# Side-chain replacements in an antibody Fv designed against a RelE/ParE family toxin

The target was a RelE/ParE family toxin from a type II toxin-antitoxin system of Pseudomonadota, possibly a single domain of the protein. The site was a largely helical face on which acidic side chains bordered a hydrophobic patch.

Target sequence: MRLVISPMAEQDIEEIGDYIALDNPARALSFIEELYQQCRRIGETPKLYRRRDELGKGVRGCPYGRYLIVFSNKQDEARIERVLHMARDPGPHFAE

Starting Fv: VH: EVQLVESGGGLVQPGGSLRLSCAASGFPFSNYNMNWVRQAPGKGLEWVGQIRTKANSYTTHYAESVKGRFTISRDDSKNSLYLQMNSLKTEDTAVYYCARTAWIGMVMAYWGQGTTVTVSS VL: DIVMTQTPLSLSVTPGQPASISCKSSQSLLNSNGFTRLNWVLQKPGQSPQRLIYEVTILNSGVPDRFSGSGSGTDFTLKISRVEAEDVGVYYCMQNLSLSTFGQGTKLEIK

A model of the two together, with the target as the first chain:
């Protein structure tokens, strides 16, 4: 299965790395490596992950840490569309 | 957006010295390993060296062809990367690019436009 | 130092035909964390280099899907399923396992 990371997902990943590196540069590197490995696993078995049609037509989601990897799958390609921070506090809901 | 702008290129005699600068903007410069890559006229790309971040003690590494003659440094407060070139040879004539790594893959993903260094009598 | 060897050094291709570029490294590019540190860089005429493919197979954003990368260990291949006029330039493989080194480059031209 071909793995493609979209321009928006690349920017999301760069921002995550930058954010973690403010306090822990070694962890920023290790977390980005973990995230990429999860993206590779998605590419191997994309249908194991739950549909998230509310986030976009034909997308699925894979939680990883405090982030949600949003991807689409066509034929022989898994495309990582976004990597989004998930809110867990009682503030405004993001699912509207 | 990531922007990298090289400067300081010019004409210099063999044995001379020159200092190149790379001004960075659009990203937190201090978080990233930075590289110099050169390209002699009509030739391929040659990695010159790398400087790592403060978290990695600003460690530097050089290609064998420039080791002992070139020094890479950075000033994180000025978002600037430098290449000090000493004992220049005619084979150092090239376009010099600075390049930033990306977090994913740790690969040089963002390149400047280059600055030209000519070493000739 | 890890030596990167590309073949061929020059290609002349009829538009619409496939192209294939081989890259061999002097040692395995697989790191201890399971990443294979092989990348492809394209330099179009008169332009700065640009990332094309990283981690063997992942296309940089904006790269057409007629490009593909493959390989493992020490043997790697870049393929273009149907060459177009915009594909002209010099293609470099590059390792970033230990420092960085480039292959010699493969110049792609249109017949």
């Amino acid at each position: 299965m071909r793995l493609v990371i979209s321009p928006m997902a690349e920017q999301d990943i760069e921002e995550i790395g930058d954010y973690i590196a403010l306090d822990n540069p070694a962890r920023a590197l290790s977390f980005i490596e973990e995230l990429y490995q999860q993206c590779r696993r998605i590419g191997e078995t994309p249908k194991l992950y739950r549909r998230r049609d509310e986030l976009g037509k034909g997308v699925r989601g894979c939680p990883y840490g405090r982030y949600l990897i949003v991807f689409s799958n066509k034929q022989d390609e898994a495309r990582i569309e976004r990597v989004l921070h998930m809110a867990r506090d009682p503030g405004p809901h993001f699912a509207e | 957006e990531v922007q990298l702008v090289e400067s300081g290129g010019g004409l210099v005699q063999p044995g001379g010295s020159l200092r190149l600068s790379c001004a960075a903007s659009g990203f937190p410069f201090s978080n990233y390993n930075m590289n110099w890559v050169r390209q002699a006229p009509g030739k391929g790309l040659e990695w010159v060296g790398q400087i790592r971040t403060k978290a990695n003690s600003y460690t530097t590494h050089y290609a064998e062809s420039v080791k002992g003659r070139f020094t890479i440094s950075r000033d994180d407060s000025k978002n600037s990367l430098y290449l000090q070139m000493n004992s220049l040879k005619t084979e150092d004539t090239a376009v010099y690019y600075c390049a930033r790594t990306a977090w994913i893959g740790m690969v040089m993903a963002y390149w400047g436009q280059g600055t030209t260094v000519t070493v000739s009598s | 130092d890890i030596v990167m060897t590309q073949t061929p050094l020059s290609l002349s291709v009829t538009p619409g035909q496939p192209a294939s570029i081989s890259c061999k490294s002097s040692q395995s590019l697989l790191n201890s964390n399971g990443f294979t540190r092989l990348n492809w860089v394209l330099q179009k005429p008169g332009q700065s280099p640009q990332r094309l493919i990283y981690e063997v197979t992942i296309l940089n954003s904006g790269v057409p899907d007629r490009f593909s990368g493959s390989g493992s260990g020490t043997d790697f291949t870049l393929k273009i399923s149907r060459v177009e006029a915009e594909d002209v330039g010099v293609y470099y493989c590059m390792q970033n396992l230990s420092l960085s080194t480039f292959g010699q480059g493969t110049k792609l031209e249109i017949k």

Binder residues are marked HC (heavy chain) or LC (light chain), and unmarked residues belong to the target. Numbering is sequential along each chain and follows no antibody scheme. All structures were modelled, and every gain, loss or lack of effect was a computational estimate, not a measurement.

## 1. LC G34P

Predicted binding was essentially unchanged by LC G34P, so the starting Fv remained the current lead. The backbone of this CDR-L1 glycine had hydrogen-bonded to Arg40, whereas proline only grazed Gln37 and Arg40. That bond therefore appeared dispensable.

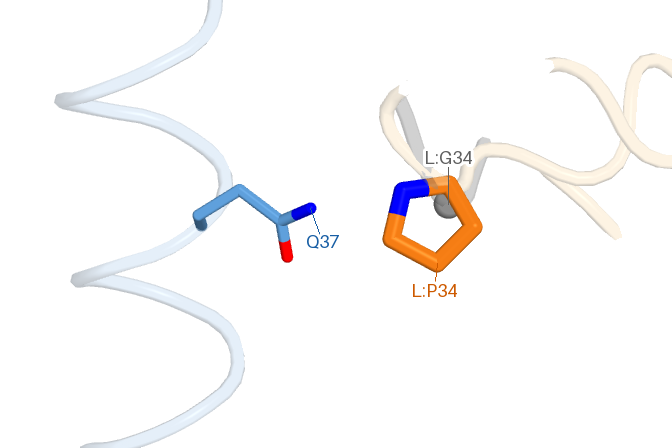
LC G34P beside target Gln37, with the old residue in gray, the new one in orange and the target in blue. Dashes in these pictures mark polar contacts in a single prediction; a bond that most other predictions lack is treated as absent in the text.

## 2. LC N60Y

The calculation was indifferent to LC N60Y, which was not kept. Like the original CDR-L2 asparagine, tyrosine made only marginal contact with Glu10. Neighbouring LC Ser61 gained a hydrogen bond to that glutamate without evident benefit.

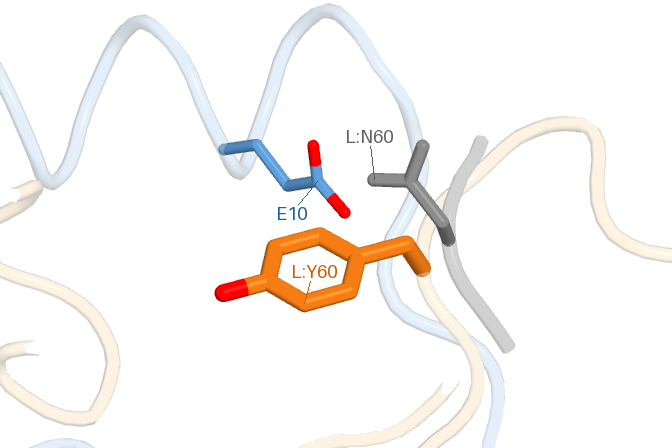
LC N60Y with target Glu10.

## 3. HC M106Q + LC N60H

HC M106Q + LC N60H improved predicted binding, and this design became the current lead. In CDR-H3, glutamine rested against Leu29 as methionine had, while histidine formed a hydrogen bond to Glu10 that asparagine had lacked. The LC Ser61 backbone also bonded to Glu10, and HC Asn31 met Ala21. In exchange, LC Arg51 lost its salt bridge to Glu10, HC Tyr32 its bond to Glu14, and HC Ala55 its contact with Pro25. Better hydrogen bonding around Glu10 was a plausible cause, but neither replacement was tested alone.

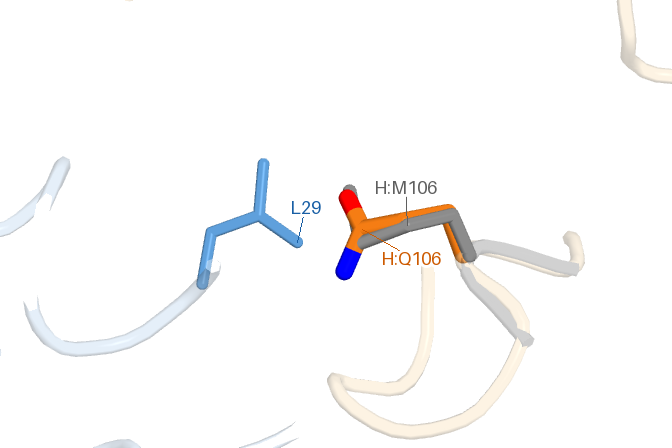
HC M106Q with target Leu29.

## 4. LC G34Y + LC F35H

LC G34Y + LC F35H was strongly disfavored by the calculation and was discarded. In the current lead, the glycine had lain at the edge of Arg40, and the phenylalanine had covered Glu33, Tyr36 and Gln37. The variant could not be placed reliably on the target, so no new contacts were available to explain the loss.

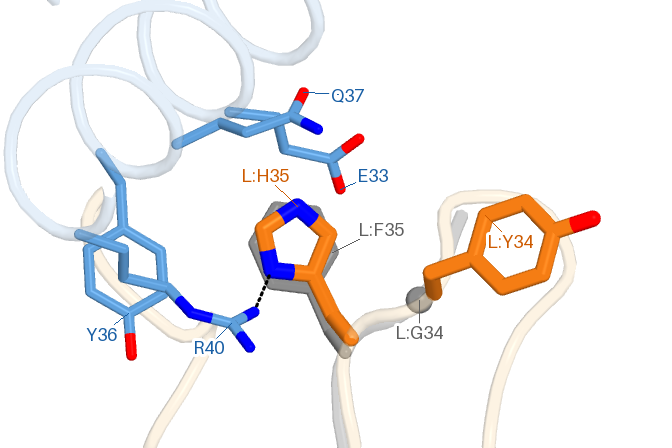
LC G34Y + LC F35H with target Glu33, Tyr36, Gln37 and Arg40.

## 5. HC R100H + LC R37Y

Predicted binding was reduced by HC R100H + LC R37Y, and the current lead stood. HC Arg100 had formed a salt bridge with Glu14, but histidine found no stable partner. The LC Arg37 salt bridge with Glu33 became a hydrogen bond from tyrosine. Removing positive charge opposite two carboxylates probably outweighed the added packing of HC Ile104 against Glu10 and Glu14.

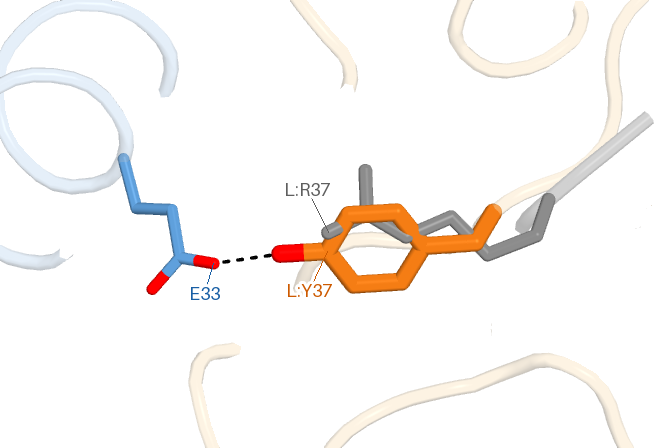
LC R37Y with target Glu33.

## 6. HC A102H + LC S61T

HC A102H + LC S61T was predicted to diminish binding and was set aside. Where alanine had scarcely reached Glu14, histidine lay against Glu10 and Glu14 and bonded to the Glu10 backbone. Threonine kept the serine's contact with Pro7 but lost its hydrogen bonds to Glu10, and the HC Trp103 backbone released Glu14. These losses may have outweighed the new contacts, which included a restored salt bridge from LC Arg51 to Glu10.

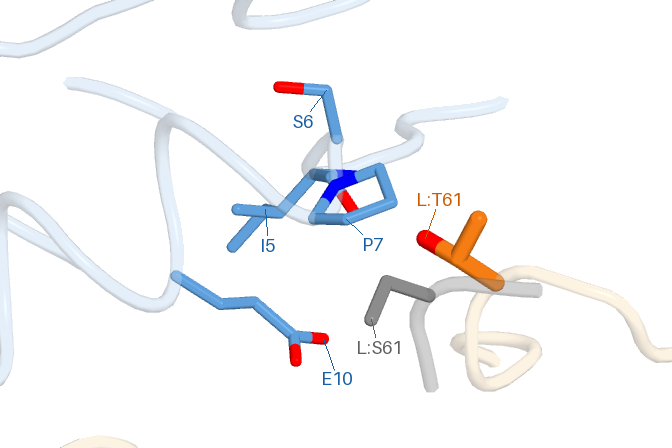
LC S61T with target Ile5, Ser6, Pro7 and Glu10.

## 7. LC F35Y + LC H60K

The calculation disfavored LC F35Y + LC H60K, and neither replacement was retained. Phenylalanine had sat against Glu33, Tyr36 and Gln37, but tyrosine was modelled against Ser6 and Pro7, with a hydrogen bond to Arg79. Lysine lost the histidine's bond to Glu10 and merely brushed Gln11. Such different partners suggested a repositioned light chain, which could not be attributed to either replacement alone.

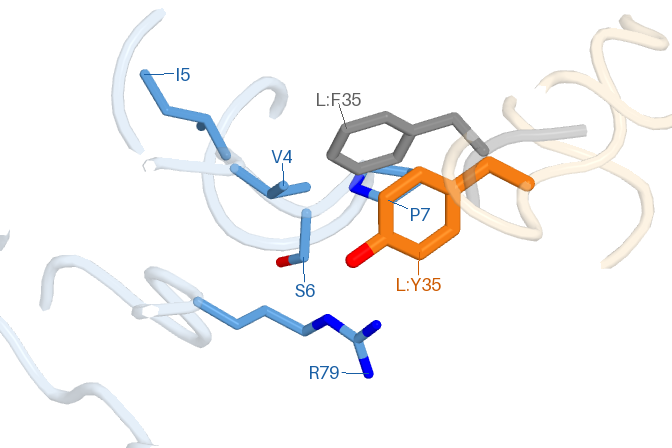
LC F35Y with target Val4, Ile5, Ser6, Pro7 and Arg79, the previous binder superimposed on the new pose.

## 8. HC G105L

HC G105L was predicted to boost binding greatly, and this design became the current lead. The CDR-H3 glycine had made no persistent contact, whereas leucine packed against Tyr36. LC Glu55 gained a hydrogen bond to Tyr36 and a salt bridge with Arg40, and LC Phe35 reached Arg40, although LC Asn33 lost its backbone bond to Gln37. Leucine probably filled vacant space beside the aromatic ring, burying nonpolar surface and helping to seat the light-chain loops.

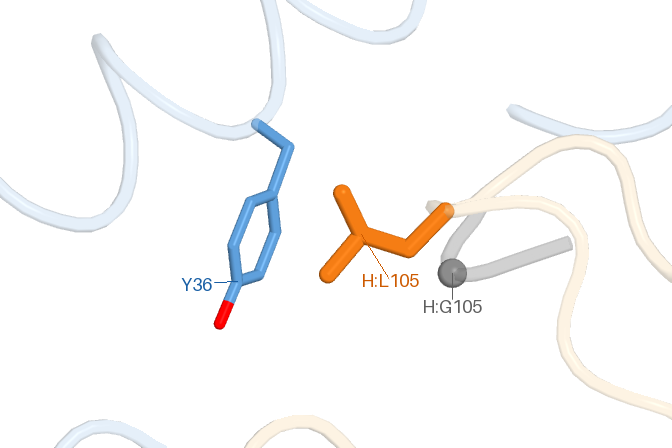
HC G105L with target Tyr36.

## 9. LC Y54R

Predicted binding was sharply reduced by LC Y54R, which was dropped. This framework tyrosine had hydrogen-bonded to Glu10. Arginine could in principle have paired with that carboxylate, but the design yielded no dependable model of the complex, leaving the cause unresolved.

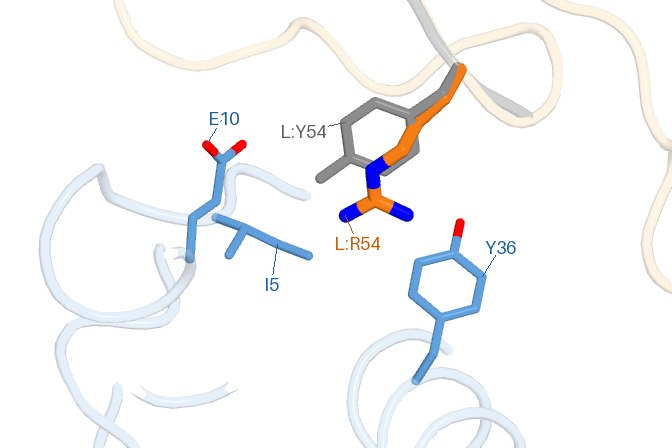
LC Y54R superimposed on the earlier design's pose, with target Ile5, Glu10 and Tyr36.

## 10. HC R100Y + HC W103E

HC R100Y + HC W103E was heavily disfavored by the calculation and was not carried forward. The Fv adopted a different pose. In place of the arginine's salt bridge to Glu14, tyrosine bonded to the Ala21 backbone and touched Pro25. Tryptophan had spanned Glu14, Gly17, Ala21, Ala28, Leu29 and Ile32 and hydrogen-bonded to Asp18, whereas glutamate contacted only Glu14. Lost hydrophobic burial and a more negative CDR-H3 facing an acidic helix were both likely contributors.

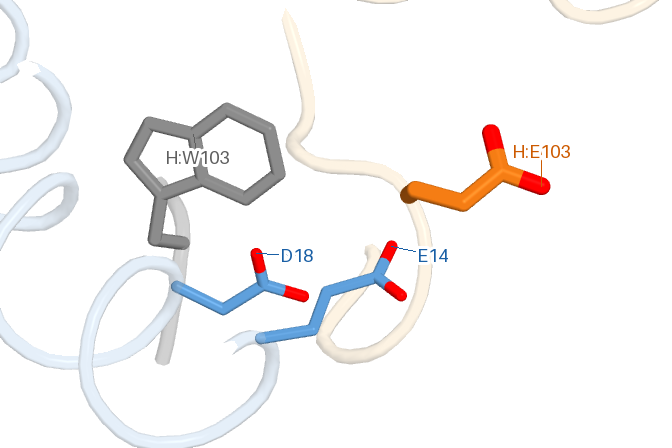
HC W103E with target Glu14 and Asp18, the previous binder superimposed on the new pose.

## 11. HC R100Y

On its own, HC R100Y greatly reduced predicted binding, and the current lead was kept. The salt bridge to Glu14 disappeared, and tyrosine made no lasting contact. New hydrogen bonds from HC Asn31 to Asp18 and from the HC Ile104 backbone to Glu14 did not compensate. Together with design 5, this suggested that the position needed a long, positively charged side chain.

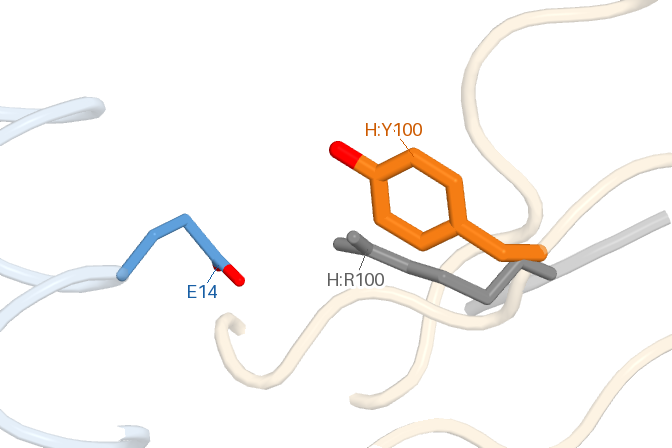
HC R100Y with target Glu14.

## 12. HC W103R

HC W103R was predicted to diminish binding and was not adopted. Arginine retained packing against Glu14, Gly17 and Ile32 and formed a salt bridge with Asp18, but gave up the tryptophan's contacts with Ala21, Ala28 and Leu29. Light-chain hydrogen bonds to Glu10 and Arg40 were also lost. A complementary charge apparently could not replace the broad indole ring on this nonpolar patch.

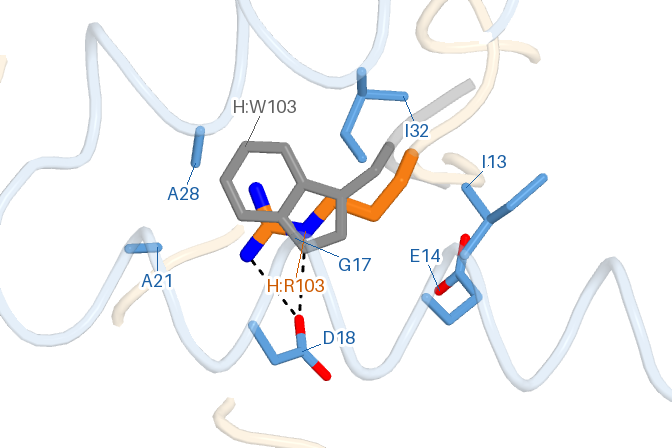
HC W103R with target Ile13, Glu14, Gly17, Asp18, Ala21, Ala28 and Ile32.

## 13. HC Y32W + LC Y54Q

HC Y32W + LC Y54Q left predicted binding about the same and did not displace the current lead. Tryptophan preserved the CDR-H1 tyrosine's hydrogen bond to Asp18 but not that to Glu14. Glutamine lost the framework tyrosine's bond to Glu10, and bonds to Glu10 from LC His60 and the LC Ser61 backbone also lapsed. Gains elsewhere, including a salt bridge from LC Arg51 to Glu10, may have compensated. Loss of the LC Tyr54 bond alone thus seemed unlikely to explain design 9.

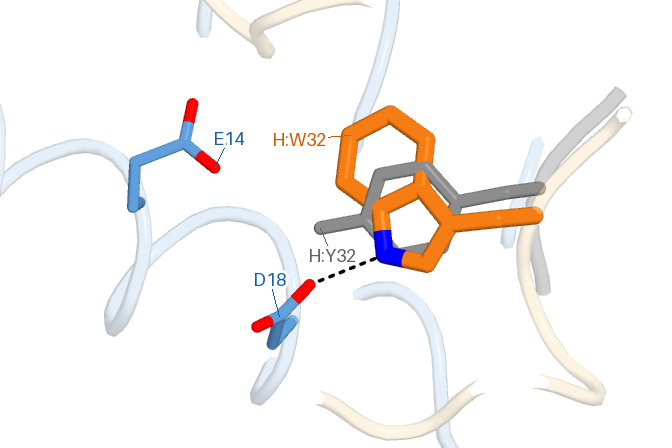
HC Y32W with target Glu14 and Asp18.

## 14. LC F35N

LC F35N was disfavored by the calculation, so phenylalanine stayed. Its ring had covered Glu33, Tyr36, Gln37 and Arg40, while asparagine offered hydrogen bonds to Glu33 and Gln37 instead. Even among these polar residues, broad packing seemed worth more than bonds that water could also supply.

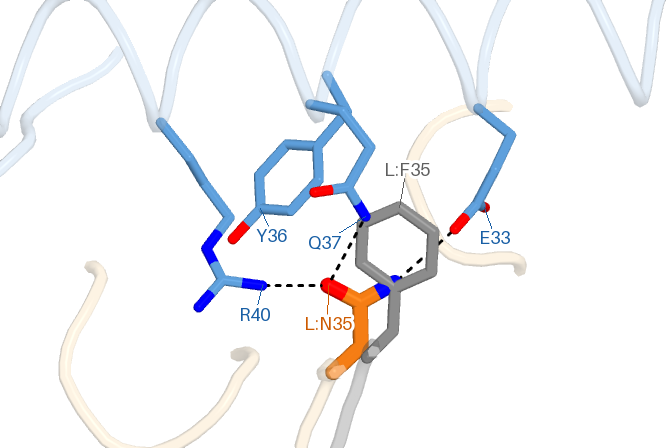
LC F35N with target Glu33, Tyr36, Gln37 and Arg40.

## 15. HC N31F

Predicted binding was improved by HC N31F, which was incorporated into the current lead. The CDR-H1 asparagine had touched only Ala21, whereas phenylalanine lay across Asp18, Ala21 and Leu22. With no other contacts changed, the gain most likely came from covering more nonpolar surface at the end of this helix.

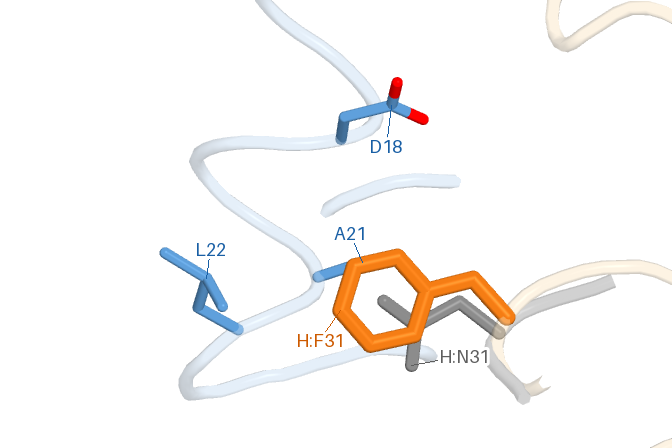
HC N31F with target Asp18, Ala21 and Leu22.

## 16. LC G34D

LC G34D was neutral in the calculation and was not retained. Aspartate kept the glycine's backbone hydrogen bond to Arg40 and added a salt bridge with it, while LC Arg37 regained its bridge to Glu33. The contacts did not explain the lack of benefit, although the cost of desolvating charges can offset their attraction.

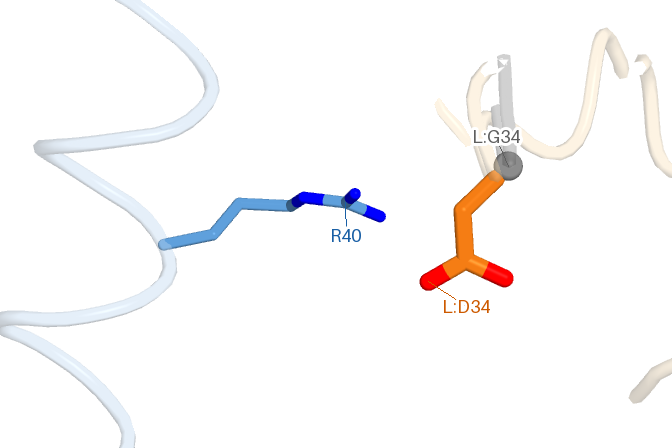
LC G34D with target Arg40.

## 17. HC W103R

HC W103R, now on the lead containing HC Phe31, again reduced predicted binding and was rejected. Arginine paired with Asp18 and lay against Glu14, Gly17 and Ile32, but once more lacked the tryptophan's contacts with Ala21, Ala28 and Leu29. Light-chain hydrogen bonds to Glu10 and Arg40 were lost as well. The repetition supported a preference for a large aromatic surface here.

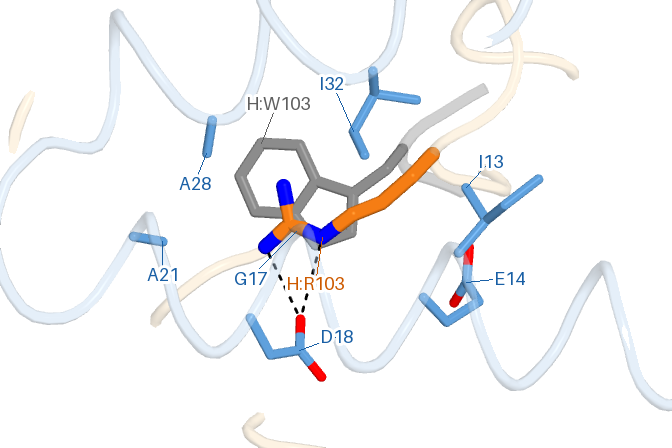
HC W103R among target Ile13, Glu14, Gly17, Asp18, Ala21, Ala28 and Ile32.

## Resulting design and interface preferences

The best design overall was design 15, which carried HC N31F + HC G105L + HC M106Q + LC N60H. Its predicted binding was greatly improved over the starting Fv, and its interface was modelled with confidence.

Final Fv: VH: EVQLVESGGGLVQPGGSLRLSCAASGFPFSFYNMNWVRQAPGKGLEWVGQIRTKANSYTTHYAESVKGRFTISRDDSKNSLYLQMNSLKTEDTAVYYCARTAWILQVMAYWGQGTTVTVSS VL: DIVMTQTPLSLSVTPGQPASISCKSSQSLLNSNGFTRLNWVLQKPGQSPQRLIYEVTILHSGVPDRFSGSGSGTDFTLKISRVEAEDVGVYYCMQNLSLSTFGQGTKLEIK

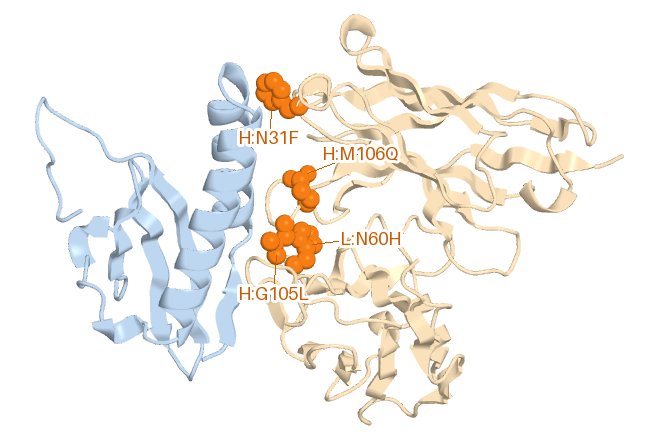
The whole final complex, with the target in pale blue, the binder in pale orange and side chains that differ from the start as orange spheres.

The predictions favored a binder anchored by CDR-H3, with arginine at HC 100 to pair with Glu14 and tryptophan at HC 103 to cover the patch around Gly17, Ala21, Ala28, Leu29 and Ile32. They also favored extending the hydrophobic contact, with leucine at HC 105 against Tyr36, phenylalanine at LC 35 along Glu33 to Arg40, and phenylalanine at HC 31 over Ala21 and Leu22. Near Glu10, they leaned toward hydrogen-bonding histidine at LC 60 and serine at LC 61, although that evidence came from paired replacements, as did the support for glutamine at HC 106.

The calculations argued against removing the charge at HC 100, trading the aromatic packing at HC 103 or LC 35 for polar contacts, and placing arginine at LC 54. An added salt bridge brought no predicted gain at LC 34 and did not rescue HC 103. Overall, the predictions favored keeping the charge pair with Glu14 and filling unoccupied space over the target's nonpolar surface with hydrophobic side chains.